A binder for the bacterial UPF0102 protein UW61_C0043G0005 has to satisfy a surface where acidic side chains, exposed backbone and small hydrophobic patches lie side by side. Covering such a site strips water from charged and polar groups, and the binder, here an antibody Fv, has to offer them other partners. The structures and binding effects described here all come from a structure prediction model, so they are plausible estimates and not measurements.

Target sequence: MKKLNTEMGRRGEKIASEFLAKKGYRILARNFRTRFGEIDLIAAKDGILVFVEVKLKVGDDFGTPEEMIDRKKVRQIEKTAQSFLMENPEYESRYESLRIDAVCIVLDAGGQVKRISQYENIGF

Starting Fv: VH: QVQLVQSGAEVKKPGASVKVSCKAFGFTNLYTKYHWVRQAPGQGLEWVGWIRLLNGKTNYAQKFQGRVTMTRDTSISTAYMELSRLRSDDTAVYYCARPNKDTAEHGGLAYWGQGTMVTVSS VL: DIQMTQSPSSVSASVGDRVTIACRASQSVSNKLNWYQQRPGKAPQLLIYAASSLASGVPSRFSGSGSGTDFTLTINSLQPEDFATYYCQQGYSSPYTFGGGTKLEIK

Predicted structure:
């Protein structure tokens, strides 16, 4: 169970990181973990530090942005992001704005990418 | 759009403290740095410092170190600036300001509060 | 701290004139130079960011140029509503610092 989820998680992160890089994001960190939780990707573009949740689904598209992440998950990401900034104080100084985004990946039944969507600013 | 609304004007005596509030309305308010900038009558703009609402981290201009305290209340998207041991040359309009998405990388302050006049007189 | 020197401190001009305002940084700020317009009794408004990018809603008669240490704000075909004070500001490093301002008076 965890072994299969870990492989799908790694694949989702790779797809998401390549997608973001093509959009001009610099990937700064992957799988940042604390006692509060995990952040899948940490990236930057245009003076904004972005904490990214990667969602991967097989079959039909995602629903509304609210279906992407619940408020409990958002609070976990926020706490984990605060820990990241405590450990990396230069990032606190460098970036005027922070953001929480989701990158949502839909695979078809054959495992091919059907759609990739980025939902910006899902923290509020 | 983002709107920054500040508390009303204050009149204080030398030696007192003042606390100015800046409430943010609209999109993405907790994650950016909120800057405080003051302007004495007939004078230019002077940077006081910043606070990030999310974590309360601050950075103050050296001139104000030890007299200014910036705090926040994330539940109401509000930043505060308190200046203690007031003197007559602290008389100024105090502004809060923040960047938008396009200006953040360059430190451009796209949104400004209306300003709070603080008058320090004996 | 990065010192920002603005010149002139004031200028008088007529409607339709072209006005230029200079800003010099004591060290390179790359393109992280911003310009503000402040009308009497009002908060500053962002006019130009990143040396040359117009802020939202700013008329095209305003333009900015320069990089590193030397920057210019230009107003083409001056209008009556352009009566204001103009400030440059570096956003390269804390503390953010402002120029001393240029007061534009319309004849």
């Amino acid at each position: 169970m965890k072994k299969l989820n870990t492989e799908m998680g790694r694949r989702g992160e790779k797809i998401a990181s390549e997608f973001l890089a093509k959009k001009g994001y610099r990937i700064l960190a992957r799988n940042f973990r604390t006692r509060f939780g995990e952040i899948d990707l940490i990236a930057a573009k245009d003076g904004i530090l972005v904490f990214v949740e990667v969602k991967l689904k097989v079959g039909d598209d995602f629903g509304t942005p609210e279906e992407m992440i619940d408020r409990k998950k958002v609070r976990q990401i926020e706490k984990t992001a605060q820990s990241f900034l405590m450990e990396n104080p230069e990032y606190e100084s460098r970036y005027e704005s922070l953001r929480i985004d989701a990158v949502c990946i839909v695979l078809d039944a054959g495992g091919q990418v059907k759609r990739i969507s980025q939902y910006e600013n899902i923290g509020f | 759009q983002v709107q920054l609304v500040q508390s009303g004007a204050e009149v204080k005596k030398p030696g007192a403290s003042v606390k100015v509030s800046c409430k943010a309305f609209g999109f993405t308010n907790l994650y950016t740095k909120y800057h405080w900038v003051r302007q004495a009558p007939g004078q230019g703009l002077e940077w006081v410092g910043w606070i990030r609402l999310l974590n309360g981290k601050t950075n103050y201009a050296q001139k104000f170190q030890g007299r200014v305290t910036m705090t926040r209340d994330t539940s109401i998207s509000t930043a505060y600036m308190e200046l203690s041991r007031l003197r007559s040359d602290d008389t100024a309009v105090y502004y809060c300001a923040r960047p938008n998405k396009d200006t953040a990388e360059h430190g451009g302050l796209a949104y400004w509060g209306q300003g709070t006049m603080v008058t320090v007189s004996s | 701290d990065i010192q920002m020197t603005q010149s002139p401190s004031s200028v008088s001009a007529s409607v339709g004139d072209r006005v230029t305002i200079a800003c010099r940084a004591s060290q390179s700020v790359s393109n992280k130079l911003n310009w503000y317009q402040q009308r009497p009794g009002k908060a500053p408004q962002l006019l130009i960011y990143a040396a040359s990018s117009l802020a939202s809603g700013v008329p095209s008669r305003f333009s900015g140029s320069g990089s590193g240490t030397d920057f210019t704000l230009t107003i083409n075909s001056l209008q009556p509503e352009d009566f204001a004070t103009y400030y440059c500001q570096q956003g390269y490093s804390s503390p953010y610092t402002f120029g001393g301002g240029t007061k534009l008076e319309i004849k």

Numbering runs sequentially along each chain and follows no antibody scheme. Binder residues carry VH or VL, and residues without a chain label belong to the target. In the starting design, VH CDR-H1 runs along target residues E96 to L98, VH CDR-H2 gathers around the helical E92, and VH CDR-H3 reaches the loop at D46 and G47. Each mutant is built on and compared with the current lead, the best design up to that point.

VH R52K changes a CDR-H2 arginine that forms a salt bridge with E92, rests against E92 and L98, and hydrogen bonds to the backbone of E92, Y95 and E96. The mutant is predicted to bind worse than the starting design, which remains the current lead. No reliable pose emerges for it. Lysine keeps the charge, so the likely loss is the flat guanidinium group, which can reach several acceptors at once.

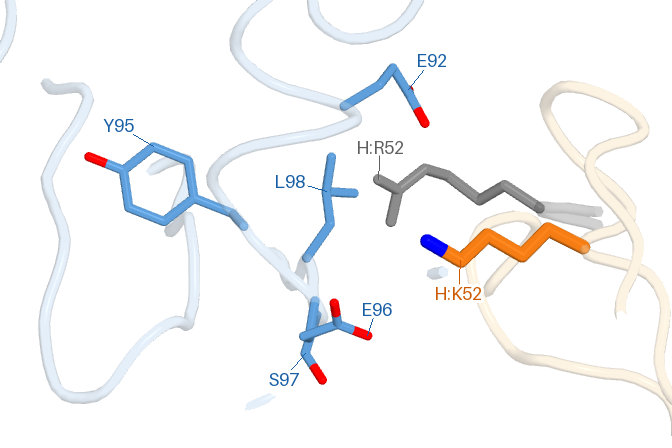
VH R52K is shown with the old side chain in gray, the new one in orange, and target residues E92 and Y95 to L98 in blue. These views use one predicted model apiece and draw its polar contacts as dashes; the text goes by what most predictions agree on, which may be fewer bonds.

VH E105R reverses the charge of a CDR-H3 glutamate that lies against D46 and G47, close to the like charge of D46. Predicted affinity falls, and the glutamate stays. The model cannot place this mutant with confidence, so there are no contacts to explain why an apparently complementary charge does not help.

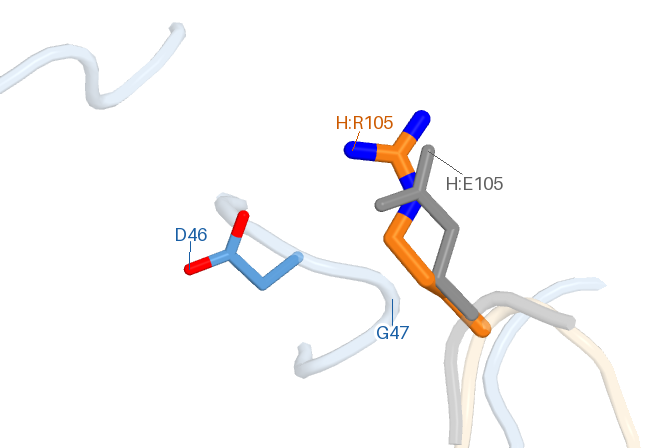
VH E105R is laid onto the earlier design's pose, beside target residues D46 and G47.

VH K101E reverses another CDR-H3 charge, replacing a lysine that only grazes D46, I48 and E120. This mutant ranks better and becomes the current lead. The glutamate settles against I48, although it also sits near the negative E120. In CDR-H1, VH N29 gains a hydrogen bond to the L98 backbone, while VH Y31 loses its backbone bond to L98 and its contact with F124. The target's R99 is nearby, so an acid may suit this spot better than a base despite the surrounding carboxylates.

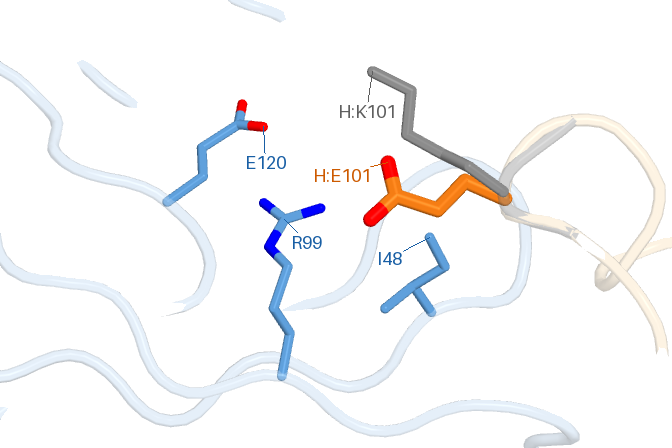
VH K101E is shown with target residues I48, R99 and E120.

VH T28L puts a leucine in CDR-H1, where threonine hydrogen bonds to N121 through both side chain and backbone. The result is expected to be a far weaker binder and is set aside. Its pose is uncertain, but a larger, purely hydrophobic side chain plausibly fits poorly beside the polar amide of N121.

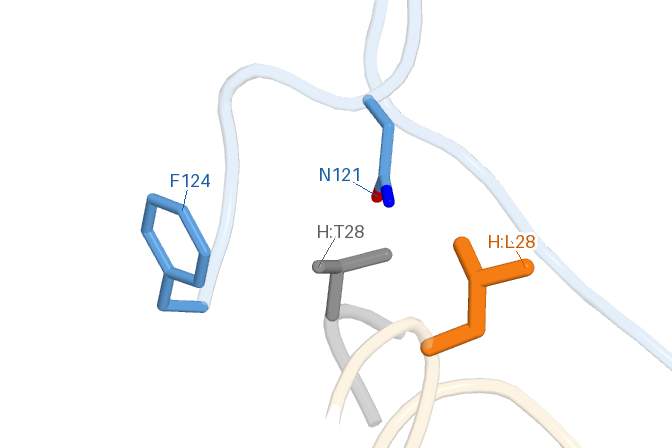
VH T28L is overlaid on the earlier design's pose, with target residues N121 and F124.

VH E105R comes up again, now alongside VH K101E, with the original glutamate still lying against D46 and G47. It ranks worse than the current lead and is not kept. This time a pose is available: the arginine touches the same residues but forms no salt bridge with D46. VH Y31 regains F124, and VH N29 loses its bond to the L98 backbone. The geometry may simply not allow the opposite charges to pair.

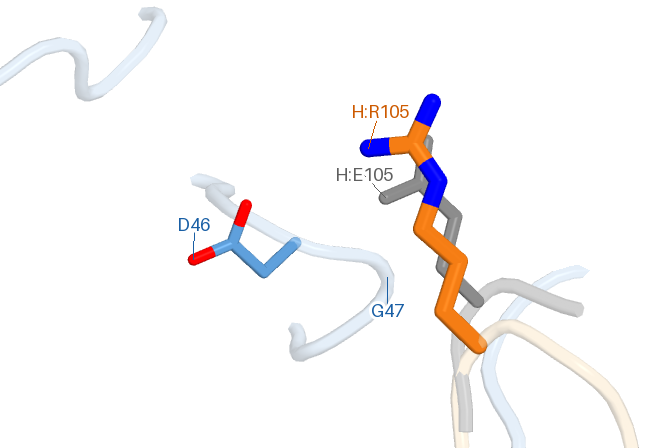
VH E105R is shown next to target residues D46 and G47.

VH T32D alters a CDR-H1 threonine that sits against S97 and hydrogen bonds to both S97 and the E96 backbone. Predicted affinity drops sharply, leaving the current lead in place. The model finds no dependable binding mode. Aspartate cannot donate a hydrogen bond as the hydroxyl does, and it brings negative charge next to E96, either of which could account for the loss.

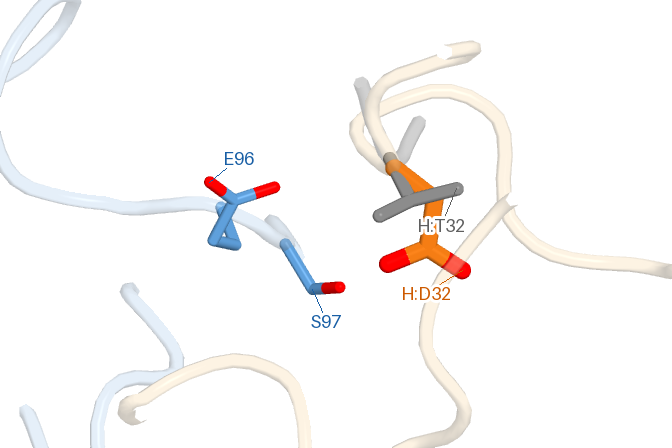
VH T32D is placed on the earlier design's pose, with target residues E96 and S97.

VL S94F introduces an aromatic ring in CDR-L3, at a serine with no consistent target contact. The mutant is predicted to bind better, so the current lead now carries VH K101E and VL S94F. The phenylalanine only brushes S93 and E96, and VL Y96 stops packing against E96 while keeping its hydrogen bond. The ring may help shelter the edge of the interface, but such light contacts do not really explain the gain.

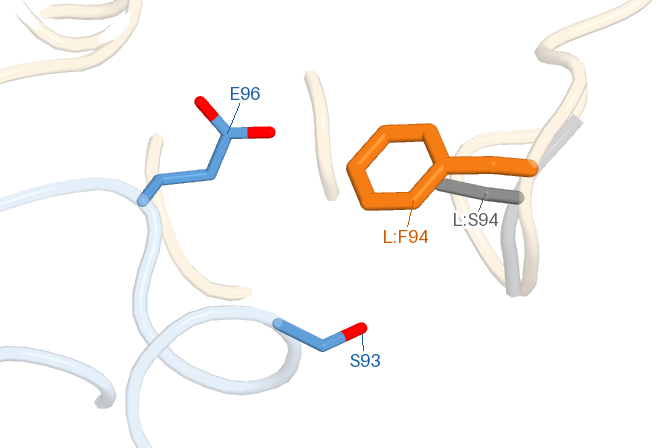
VL S94F is shown with target residues S93 and E96.

VH K33L replaces a CDR-H1 lysine that hydrogen bonds to the backbone of E92 and S93, lies against E96, and pairs its own backbone with that of E96. It ranks far worse and is dropped. No trustworthy pose results. The lysine's amine probably satisfies carbonyls exposed at the end of the target's short helix, which leucine cannot do.

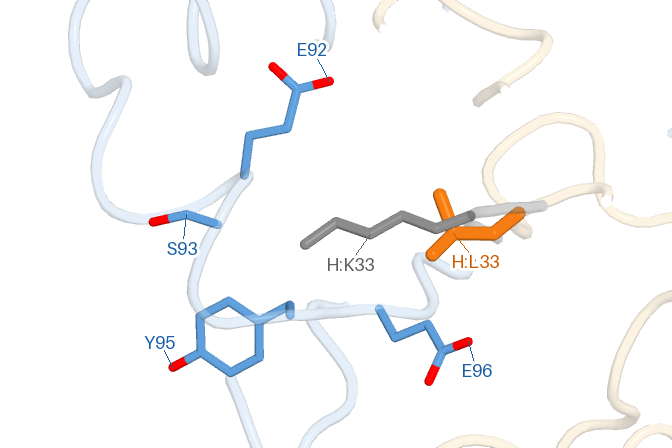
VH K33L is shown among target residues E92, S93, Y95 and E96.

VH E101L changes the CDR-H3 glutamate, which in the current lead touches I48, lies near E120 and now shows a salt bridge with R99. The mutant is expected to be a much weaker binder, and the glutamate is retained. Its placement on the target is unresolved. Leucine could in principle pack with I48, so the result suggests that pairing with R99 matters more than hydrophobic contact here.

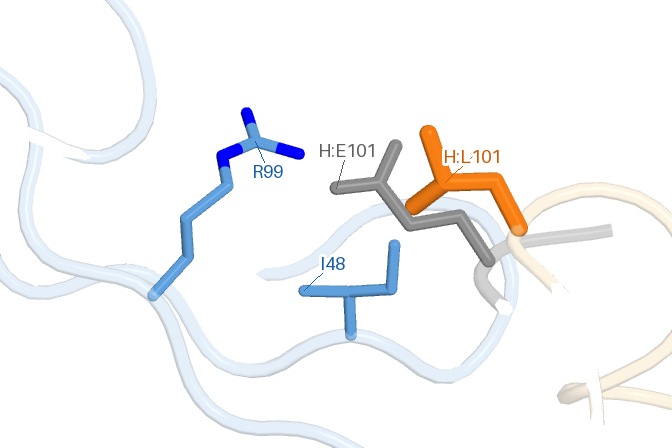
VH E101L is shown with target residues I48 and R99.

VH N55H enlarges a CDR-H2 asparagine that touches Q82 and hydrogen bonds to E92. Predicted affinity falls, and the mutation is not carried forward. Histidine keeps those contacts and also reaches L85, while VH W50 comes against E92. The added contacts do not explain the decline, though the ring may be too bulky to sit comfortably here.

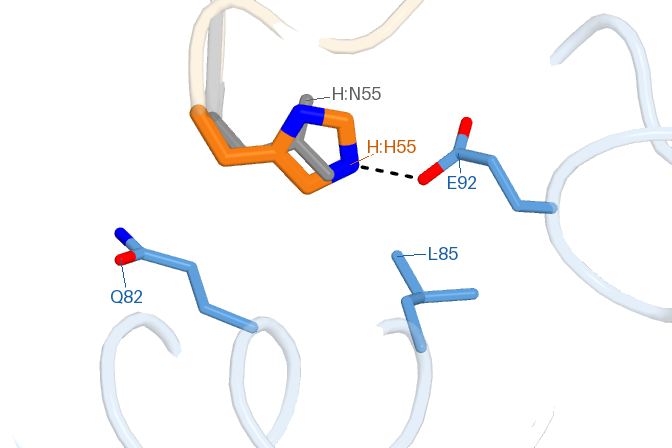
VH N55H is shown with target residues Q82, L85 and E92.

VH T32R puts a long, positive side chain in place of the threonine that bonds to S97 and the E96 backbone. This mutant is predicted to bind far worse and is discarded. The model gives it no settled pose. Since aspartate and arginine both fare badly, the position probably depends on a small hydroxyl-bearing residue and has little use for either charge.

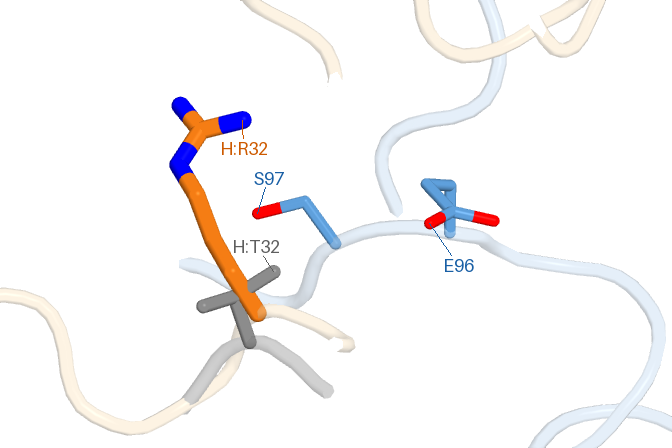
VH T32R is shown beside target residues E96 and S97.

VH E101Y offers an aromatic side chain where glutamate contacts I48 and pairs with R99. Predicted affinity falls steeply, so the current lead stands. The complex is too uncertain to read for contacts. Lysine, leucine and tyrosine all rank below glutamate at this position, which is consistent with a preference for negative charge facing R99.

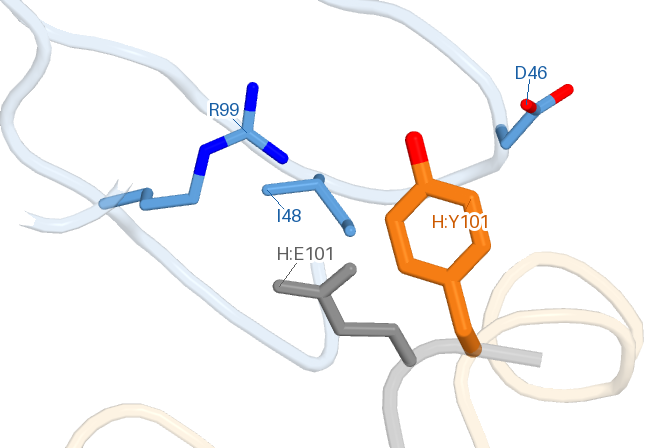
VH E101Y is shown with target residues D46, I48 and R99.

VH K33I places a branched hydrocarbon at the lysine that rests on E96 and bonds to the backbone of E92 and S93. The mutant ranks far below the current lead and is not kept. As with leucine, no convincing pose is found. The two results point to the missing amine and its reach as the likely cause, whichever way the replacement branches.

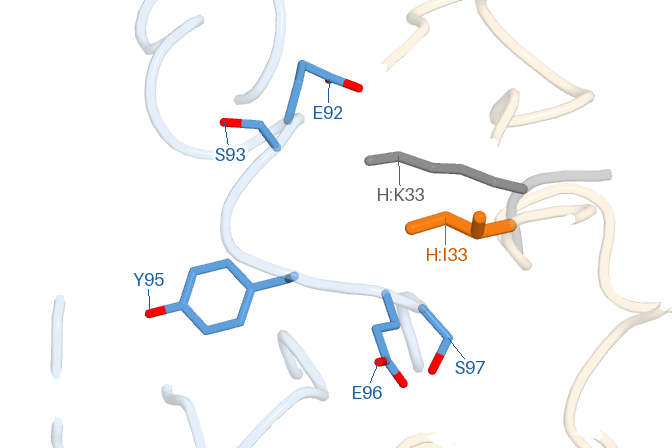
VH K33I is shown with target residues E92, S93 and Y95 to S97.

VH H35K+R52K installs two lysines, one for the CDR-H1 histidine that hydrogen bonds to E96 and one for the CDR-H2 arginine that holds E92 and the nearby backbone. The double mutant is expected to be a far weaker binder, and neither mutation is retained. Its binding mode is undetermined. VH R52K is already unfavorable alone in the starting design, but VH H35K is never tested separately, so its share is unknown. Positive charge by itself seems insufficient for these glutamates.

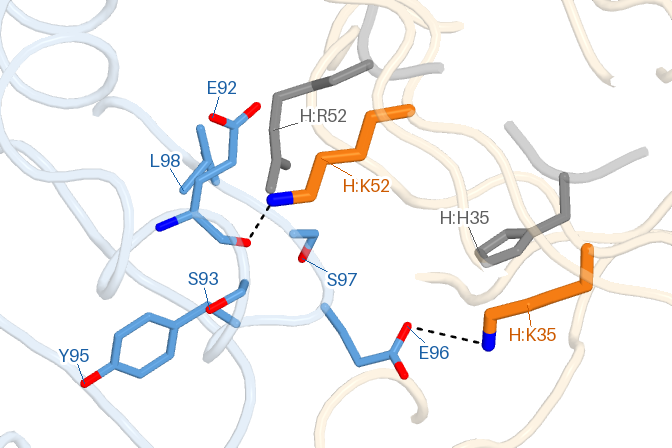
VH H35K+R52K is shown with target residues E92, S93 and Y95 to L98.

VH A104H adds bulk at a CDR-H3 alanine that makes only glancing contact with E96 and S97. It is predicted to bind much worse, and the alanine stays. Histidine hydrogen bonds to the D46 backbone and presses against G47, I48, E96 and S97, while the backbone of VH L54 gains a bond to Q82. However, VH E101 loses both its contact with I48 and its salt bridge with R99. The ring appears to displace interactions worth more than those it adds.

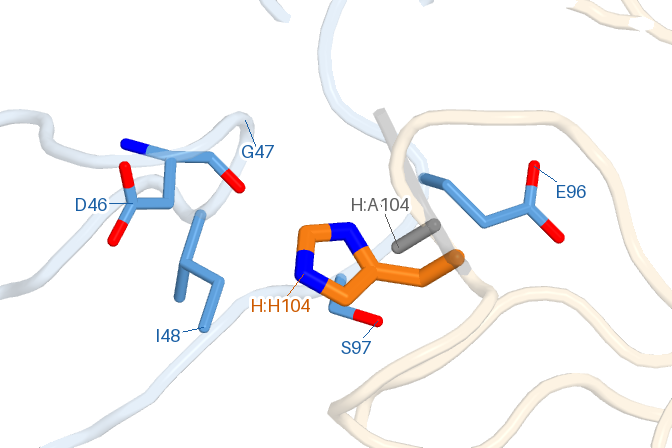
VH A104H is shown among target residues D46, G47, I48, E96 and S97.

VH T28D+N55T changes the CDR-H1 threonine that hydrogen bonds to N121, together with the CDR-H2 asparagine that touches Q82 and bonds to E92. Predicted affinity rises greatly, and both mutations enter the current lead. VH D28 only skims N121, while VH T55 keeps the bond to E92 and packs against E92 in place of Q82. VH F27 takes over the F124 contact from VH L30, and VH Y31 recovers its backbone bond with L98. A better seated CDR-H1 or a closer fit at E92 could be responsible, and neither mutation can be credited alone.

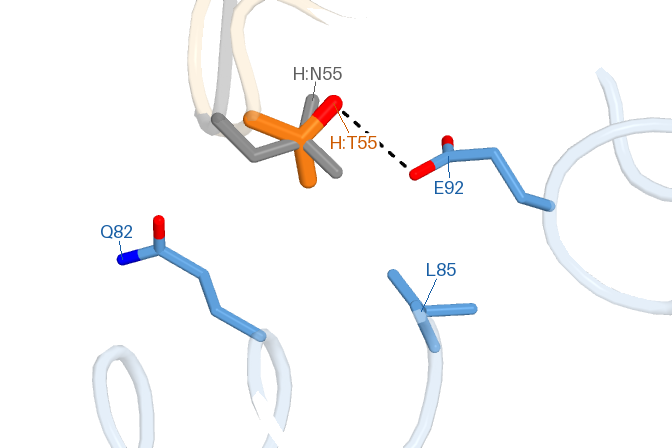
VH N55T is shown with target residues Q82, L85 and E92.

VL Y96S shortens a CDR-L3 tyrosine that hydrogen bonds to the target's E96. The mutant ranks worse, so the tyrosine is kept. Serine makes no consistent contact with the target, presumably because its hydroxyl cannot reach as far. VH K33 gains a salt bridge with E96 and VH A104 now packs against that residue, but these apparently do not make up the difference.

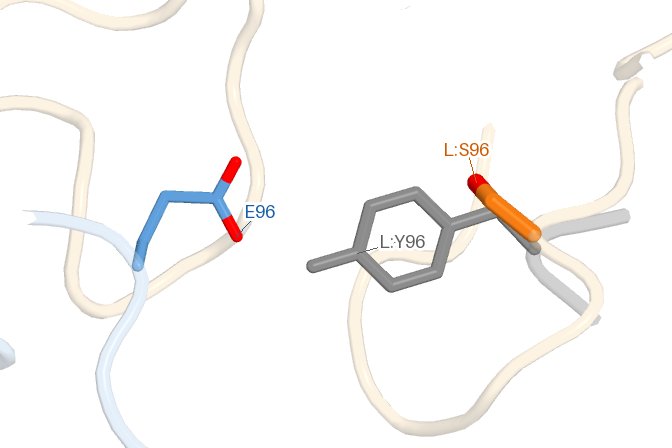
VL Y96S is shown with target residue E96.

The best design of the series carries VH T28D+N55T+K101E and VL S94F. It ranks far better than the starting design, and its interface is predicted with confidence.

Final Fv: VH: QVQLVQSGAEVKKPGASVKVSCKAFGFDNLYTKYHWVRQAPGQGLEWVGWIRLLTGKTNYAQKFQGRVTMTRDTSISTAYMELSRLRSDDTAVYYCARPNEDTAEHGGLAYWGQGTMVTVSS VL: DIQMTQSPSSVSASVGDRVTIACRASQSVSNKLNWYQQRPGKAPQLLIYAASSLASGVPSRFSGSGSGTDFTLTINSLQPEDFATYYCQQGYSFPYTFGGGTKLEIK

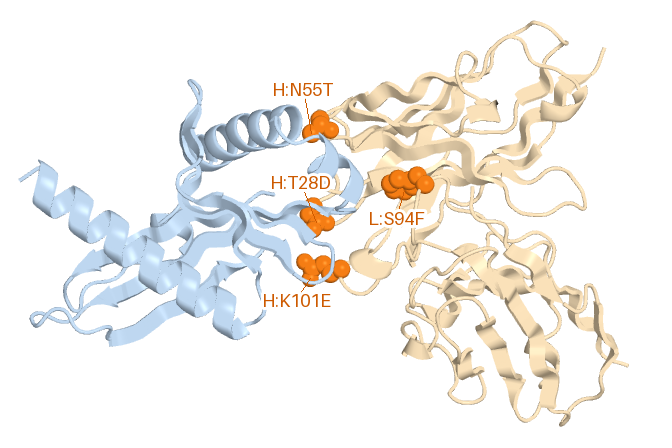
The whole final complex is shown with the target in pale blue, the binder in pale orange, and the side chains that differ from the start as orange spheres.

Above all, the predictions favor precise polar partners for the target's stretch from E92 to L98, including its backbone. That means a small hydroxyl side chain at VH T32, a long amine at VH K33 and a guanidinium at VH R52, with VL Y96 and VH H35 hydrogen bonding to E96. VH Y31 bonds to E78 and covers L98 and I100 in the modelled complex, although no mutant tests it. In VH CDR-H3, the preference is for an acid at VH E101 facing R99, with a small VH A104 leaving it room. At the edges, the predictions favor VL F94 and the combination of VH D28 with a compact hydrogen-bonding VH T55.

They disfavor hydrophobic replacements at VH positions 28, 33 and 101, aspartate or arginine at VH 32, histidine at VH 55 or 104, and shorter substitutes at VH 52 or VL 96. They also disfavor arginine at VH 105, despite the acid next to it. On this target, neither extra positive charge nor extra contact reliably raises predicted affinity, and the favored side chains are those whose length and hydrogen-bonding groups match a specific partner.